# Side-chain changes in a nanobody designed against HosA

The target is the transcriptional regulator HosA from Escherichia coli.

Target sequence: MALRNKAFHQLRQLFQQHTARWQHELPDLTKPQYAVMRAIADKPGIEQVALIEAAVSTKATLAEMLARMENRGLVRREHDAADKRRRFVWLTAEGEKVLAAAIPIGDSVDEEFLGRLSAEEQELFMQLVRKMMNT

Starting nanobody, numbered sequentially along the chain: QVQLQESGGGLVQPGGSLRLSCAASGFTEPPIFMSWVRQAPGEGREWVSTIFWSSGSTYYADSVEGRFTIARDNVKNTLYLLMDSLKSDDTAVYYCARAGARNLSYGYDYWGQGTQVTVSS

Here is the predicted structure of the unmutated complex.
Amino acid sequence: MALRNKAFHQLRQLFQQHTARWQHELPDLTKPQYAVMRAIADKPGIEQVALIEAAVSTKATLAEMLARMENRGLVRREHDAADKRRRFVWLTAEGEKVLAAAIPIGDSVDEEFLGRLSAEEQELFMQLVRKMMNT
Amino acid sequence: QVQLQESGGGLVQPGGSLRLSCAASGFTEPPIFMSWVRQAPGEGREWVSTIFWSSGSTYYADSVEGRFTIARDNVKNTLYLLMDSLKSDDTAVYYCARAGARNLSYGYDYWGQGTQVTVSS
């Protein structure tokens, strides 16, 4: 009981600290937006629904996020000709430029926290997280 | 086992040129992007250039744009940095860095050990 309460309370505090550092260094790009942009860069023209996992969000929240990114000129979307409910997503040239500039900053934020752990501790940490996620 | 191995660094006079190489081995999937990042003595790491693997698009820090060129050879699994018009401010250890699709970091998942570039008269 006590360990269970401490673990997820502490994880929430850790996530909040990481997010605060991220927002300080990248005020114009949220972590979910960055993650979605990386997924699109990996698979240009990826179907929009496939980005739900990268965004760690709901379908509706993802759709709103992509609309805002599209309005900022970071992504473009196209409907499938045969089924207009299906949308496919690309980074624009501006989207790639923004992502390229953000990568080293995101790396520095991650390293600020992960760098407190040894290589062995990082490997174990990831094993334990995957185990708790049943993955 | 995966590895990134830089080479091609050395001592060069101002105005000179160098070509850095980063040989990638052991990877089973292509990266999303690869970058060159440098670190001068007593300073933090400075991003230099990125190439996106699928689009082939390239991007540069303002400090090197017009002088440096990032390129790749998919047959040799090698990333290059062609450096022209070198200045003393370019003196640093140059690292190549890779980000894969399943990287849980917001940055890079693999780094080389670096290659020293020294620009002095």

All structures and effects described here come from computational prediction, and none is measured.

## CDR2 and the neighbouring loops

Step 1 puts lysine in place of binder Thr50, arginine in place of Tyr59 and tryptophan in place of Asn103. Tyr59 lies against HosA Glu96, Lys97 and Ala100, hydrogen bonding to Glu96 and the Ala93 backbone, while Thr50 grazes HosA Ala100 and Asn103 grazes HosA Arg38. In this binder, the changes sharply reduce predicted binding. No reliable pose emerges, possibly because the tyrosine's contacts are lost.

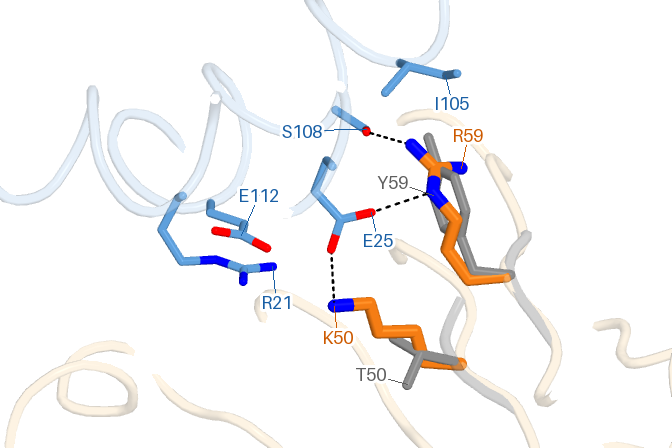
Arginine in place of Tyr59 and lysine in place of Thr50 near HosA Arg21, Glu25 and Glu112, with the old binder overlaid on the new pose (old side chains gray, new orange, target blue). Throughout, dashed lines are the polar contacts of just the one model drawn; the text counts only contacts that most of the models share.

Step 2 puts glutamate in place of both Phe33 and Ala99, and tryptophan in place of Tyr108. Phe33 contacts HosA Arg38 and Ile103, Ala99 skims that arginine, and Tyr108 meets HosA Ile103 and Asp107. This binder is predicted to greatly underperform the best design so far. Its placement is uncertain, and no single change can be blamed.

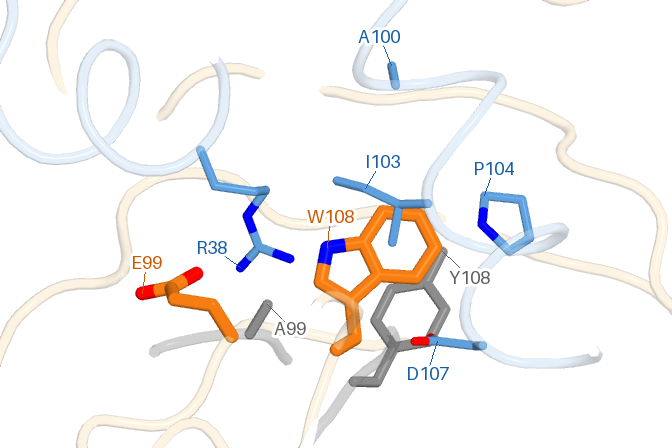
Tryptophan in place of Tyr108 and glutamate in place of Ala99, with HosA Arg38, Ile103 and Asp107.

Step 3 puts lysine in place of both Ser57 and Ala99, and glutamine in place of Ala101. The serine hydrogen bonds to HosA Glu96, and the alanines lightly touch HosA Arg38 and Asp42, respectively. Predicted affinity is far down. The serine's bond disappears, and binder Lys99 presses against HosA Arg38, suggesting that charge repulsion contributes.

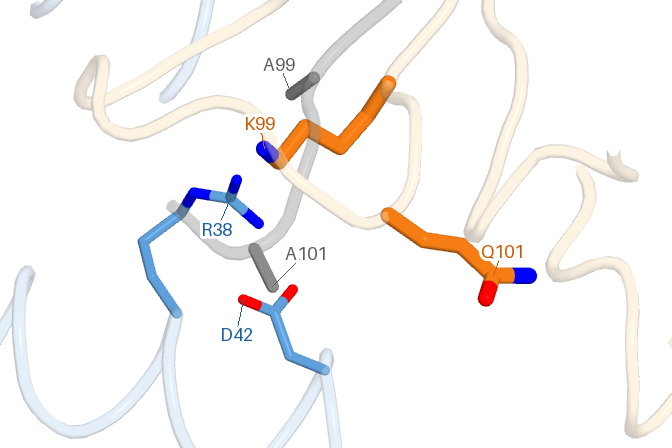
Lysine in place of Ala99 and glutamine in place of Ala101, with HosA Arg38 and Asp42.

## CDR3 beside HosA Arg38 and Asp42

Step 4 puts aspartate in place of Gly100, which just reaches HosA Arg38. Set against the best design so far, the variant is about equal in predicted binding and is not kept. The aspartate forms no salt bridge with the arginine, which may explain why the opposite charge adds nothing.

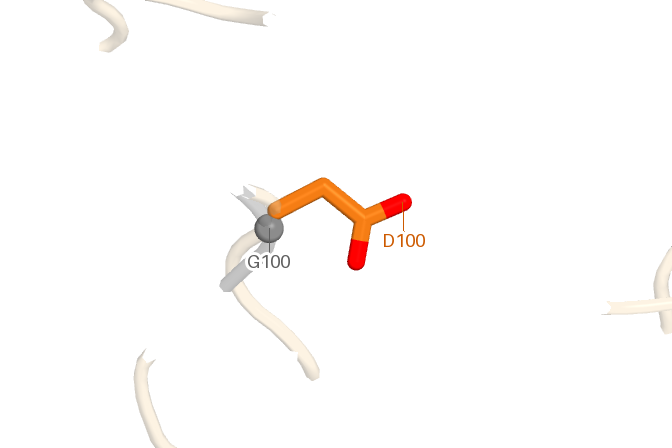
Aspartate in place of Gly100, with no target residue close enough to draw.

Step 5 puts histidine in place of Ala99, also at the edge of HosA Arg38. Following this change, the binder probably binds more weakly, according to the prediction. The histidine rests on HosA Ile103, the pose shifts, and binder Phe52 leaves HosA Ala41 and Leu99. There may be little room here for a larger side chain.

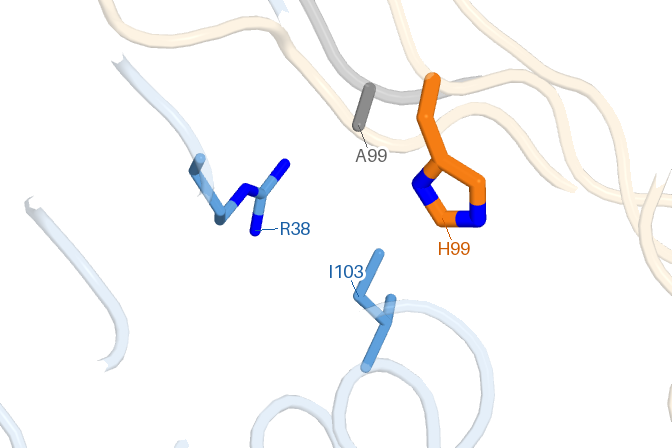
Histidine in place of Ala99, with HosA Arg38 and Ile103.

Step 6 puts glycine in place of Ala101, which brushes HosA Asp42. Under this change, predicted affinity moves upward, and the glycine is carried forward. Its contact stays marginal, and binder Tyr108 loses a backbone hydrogen bond to HosA Asp107. The contacts do not explain the gain, though glycine may let the loop settle more easily.

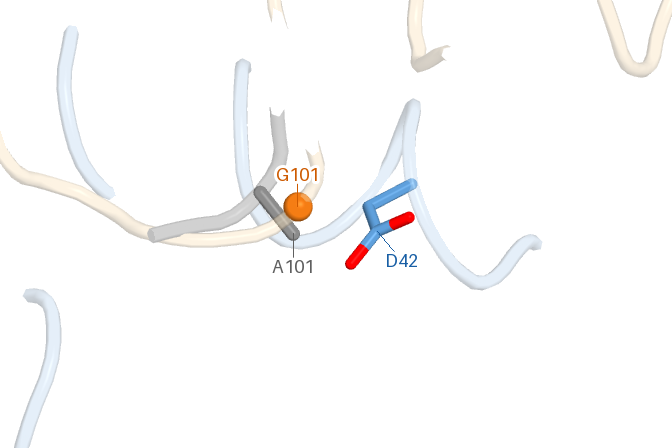
Glycine in place of Ala101, with HosA Asp42.

## The loops facing HosA Tyr34 to Pro44

Step 7 puts aspartate in place of Ser54, a CDR2 residue resting on HosA Pro44. The change reduces predicted binding. The aspartate finds no lasting partner, the pose shifts, and binder Ile32 leaves HosA Ala41 and Asp42. Repulsion from Asp42 is a possible cause in this design.

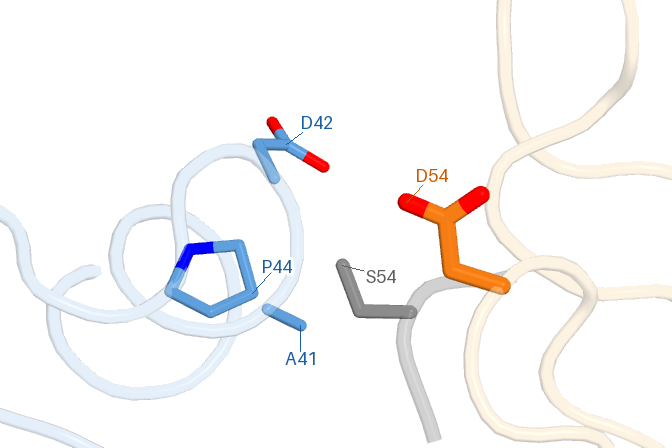
Aspartate in place of Ser54, with HosA Ala41, Asp42 and Pro44.

Step 8 puts glutamine in place of Gly100, methionine in place of Asn103 and serine in place of Tyr106. The first two skim HosA Arg38, whereas the tyrosine nestles among HosA His18, Trp22, Lys31, Tyr34, Gly106 and Asp110. This binder is predicted to fall far short of the best design so far. The serine retains only HosA Tyr34 and Asp110, and the pose shifts, plausibly for lack of the ring's broad surface.

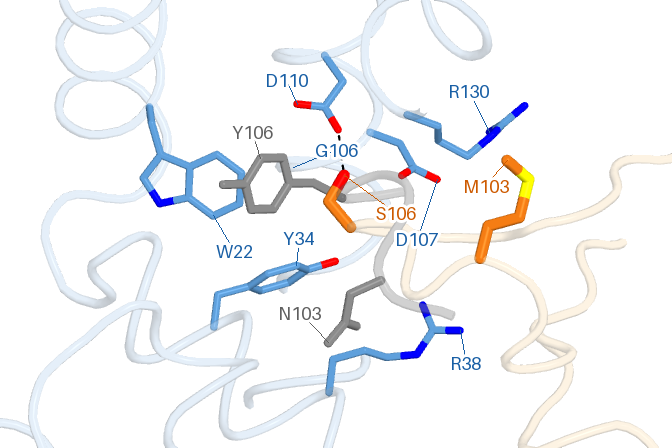
Serine in place of Tyr106 and methionine in place of Asn103, with HosA Trp22, Tyr34, Asp110 and Arg130.

Step 9 puts leucine in place of Phe33, aspartate in place of Ser54 and glycine in place of Leu104. Phe33, in CDR1, contacts HosA Arg38 and Ile103, Ser54 meets HosA Pro44, and Leu104 has no stable contact. Predicted affinity is up, and all three changes are kept. Binder Leu33 holds HosA Ile103, Asp54 and Gly104 lack steady partners, and framework Trp47 gains HosA Ala100 and Ala101. Since the aspartate alone is unfavorable, the other changes may offset or accommodate it.

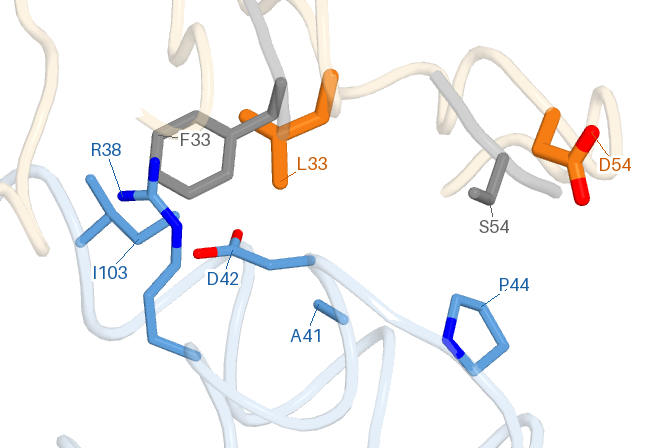
Leucine in place of Phe33 and aspartate in place of Ser54, with HosA Arg38, Pro44 and Ile103.

Step 10 puts serine in place of Arg102, a CDR3 residue with no persistent target contact. Compared with the best design so far, the variant's predicted binding is inferior. The serine hydrogen bonds to HosA Asp42, but binder Asp62 loses its salt bridge to HosA Lys97 and binder Trp47 leaves HosA Ala101. These distant losses may outweigh the local gain.

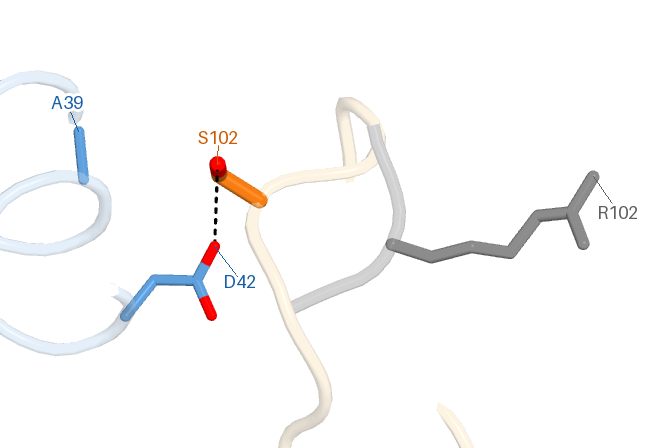
Serine in place of Arg102, overlaid on the new pose, with HosA Ala39 and Asp42.

## The Glu96 and Tyr34 patches of HosA

Step 11 puts threonine in place of Ser57, serine in place of Asn103 and glycine in place of Ser105. Ser57 grazes HosA Glu96, Ser105 grazes HosA Arg38, and Asn103 has no regular partner. The binder is predicted to bind about as strongly as before, and the changes are dropped. Binder Gly105 gains a backbone hydrogen bond to HosA Arg38 as binder Tyr106 loses one, perhaps an even trade.

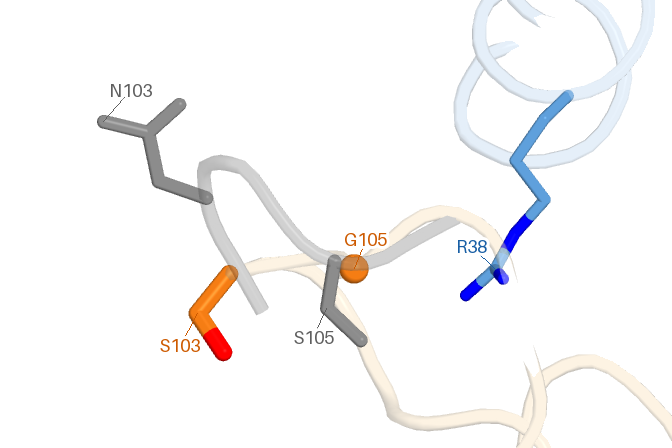
Glycine in place of Ser105 and serine in place of Asn103, with HosA Arg38.

Step 12 puts lysine in place of Phe52, tryptophan in place of Tyr59 and isoleucine in place of Tyr106. Phe52 covers HosA Glu96 and Leu99, Tyr59 covers HosA Ala93, Glu96 and Lys97, and Tyr106 covers HosA Tyr34 and Arg38. Under these changes, predicted affinity moves steeply downward. No dependable pose remains, plausibly because aromatic contacts on both patches are disturbed together.

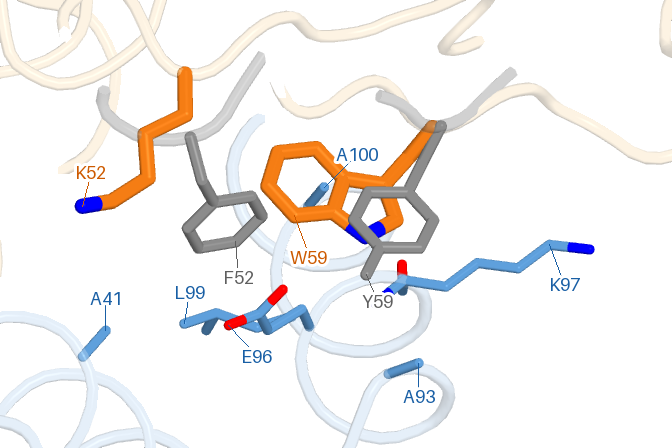
Tryptophan in place of Tyr59 and lysine in place of Phe52, with HosA Ala93, Glu96, Lys97 and Leu99.

Step 13 puts arginine in place of Ser57, glycine in place of Ser105 and phenylalanine in place of Tyr106. The serines lightly touch HosA Glu96 and Arg38, respectively, and the tyrosine engages HosA Tyr34 and Arg38. Together the changes reduce predicted binding. Binder Arg57 forms a salt bridge with HosA Glu96 and the phenylalanine packs extensively, yet binder Trp47 leaves HosA Ala100 and Ala101. Local gains may again come at the framework's expense.

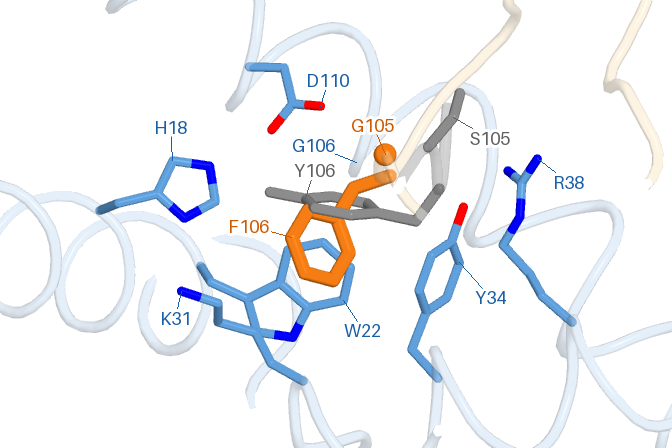
Phenylalanine in place of Tyr106 and glycine in place of Ser105, overlaid on the new pose, with HosA Trp22, Tyr34, Arg38 and Asp110.

Step 14 puts tyrosine in place of Ile32, histidine in place of Ser55 and aspartate in place of Tyr59. Ile32 sits on HosA Ala41 and Asp42, while Ser55 skims HosA Glu96 and Tyr59 hydrogen bonds to it. This binder is predicted to perform far below the best design so far. It has no trustworthy pose, and an acid replacing the ring beside that glutamate is one possible cause.

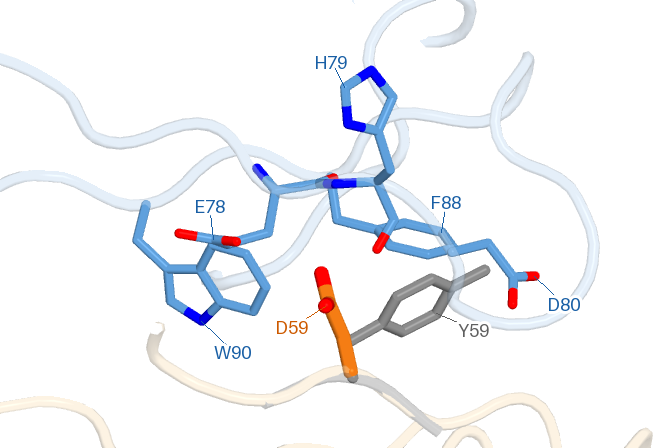
Aspartate in place of Tyr59, overlaid on the new pose, with HosA Glu78, His79, Phe88 and Trp90.

## The middle of CDR3 and the interface tyrosines

Step 15 puts glycine in place of Asn103, which makes no consistent contact with HosA. Predicted affinity is slightly up, and the change is kept. The glycine has no steady partner either, so contacts do not explain the gain, though backbone freedom might.

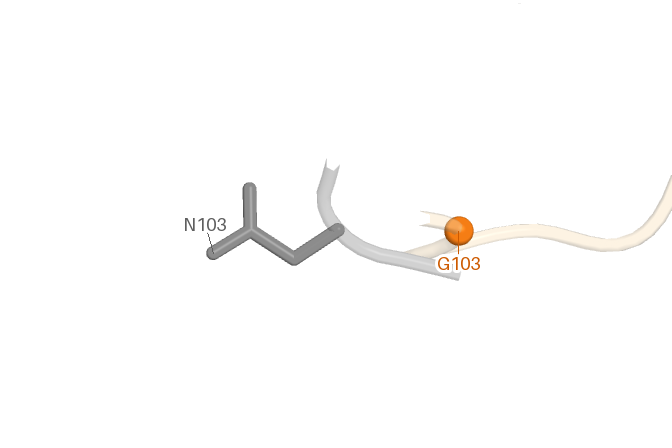
Glycine in place of Asn103, with no target residue close enough to draw.

Step 16 puts arginine in place of Tyr59 and tryptophan in place of both Tyr106 and Tyr108. Tyr59 lies on the HosA Glu96 patch, Tyr106 on HosA Tyr34, Ala35 and Arg38, and Tyr108 on HosA Ile103 and Pro104. Against the best design so far, predicted binding is far inferior. The binder cannot be placed reliably, suggesting that at least one site fits its new side chain poorly.

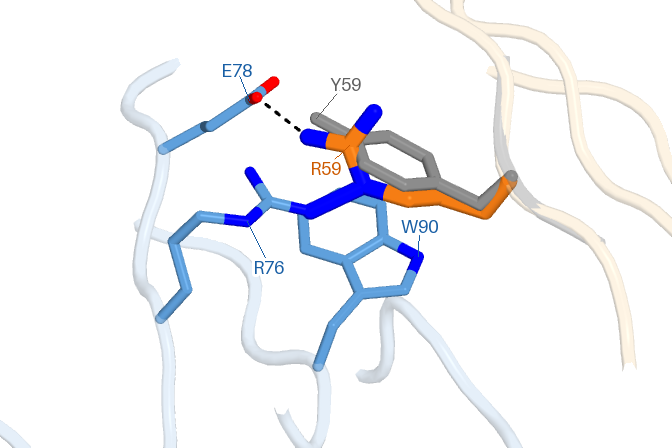
Arginine in place of Tyr59, overlaid on the new pose, with HosA Arg76, Glu78 and Trp90.

Step 17 puts tyrosine in place of Arg102, which now brushes HosA Asp42. The binder is expected to bind about as strongly as before, and the change is not kept. The tyrosine touches that aspartate just as lightly, so its ring probably adds little.

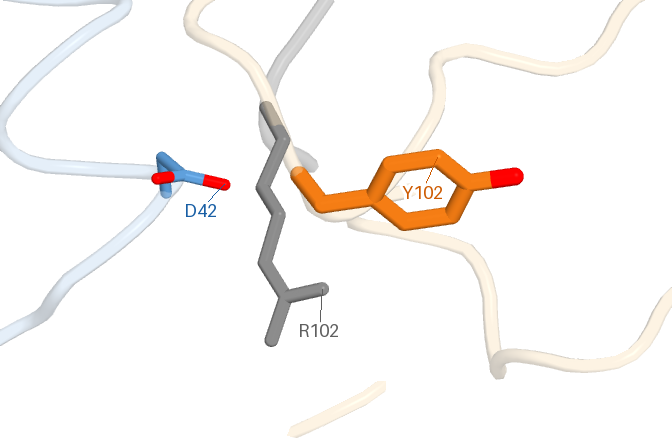
Tyrosine in place of Arg102, with HosA Asp42.

## The whole interface

The best design overall comes from step 15 and carries Leu33, Asp54, Gly101, Gly103 and Gly104. It is predicted to bind far better than the starting nanobody, with a confidently modelled interface.

Final sequence: QVQLQESGGGLVQPGGSLRLSCAASGFTEPPILMSWVRQAPGEGREWVSTIFWDSGSTYYADSVEGRFTIARDNVKNTLYLLMDSLKSDDTAVYYCARAGGRGGSYGYDYWGQGTQVTVSS

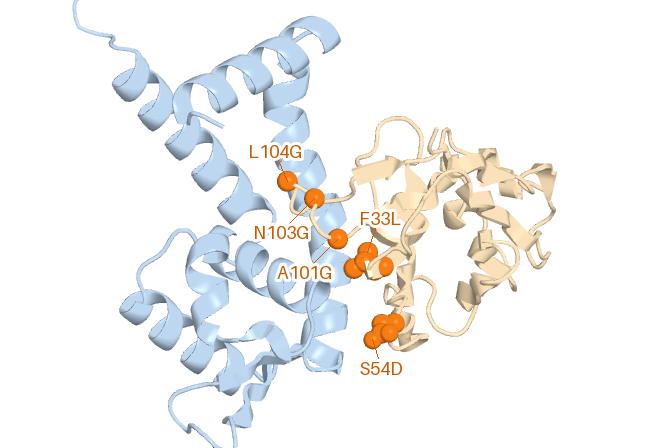
The final complex, with HosA pale blue, the binder pale orange and side chains that differ from the start as orange spheres.

The predictions favor a binder that lays aromatic and aliphatic side chains across HosA's helices. Binder Tyr59 and Phe52 cover HosA Glu96, Tyr106 covers HosA Tyr34 and Arg38, Leu33 and Tyr108 share HosA Ile103, and Ile32 meets HosA Ala41 and Asp42. The CDR3 backbone hydrogen bonds to HosA Arg38. In the framework, Trp47 spans HosA Ala100, Ala101 and Pro104, while Arg45 and Asp62 form salt bridges with HosA Glu111 and Lys97, respectively.

They also favor a small residue at binder position 99 and glycine at 101 and, slightly, at 103. Leu33, Asp54 and Gly104 are supported only as a set. They disfavor positive charge against HosA Arg38, new loop contacts that cost framework contacts, and replacement of binder Tyr59, Tyr106 or Tyr108, although most of that evidence comes from several changes made together.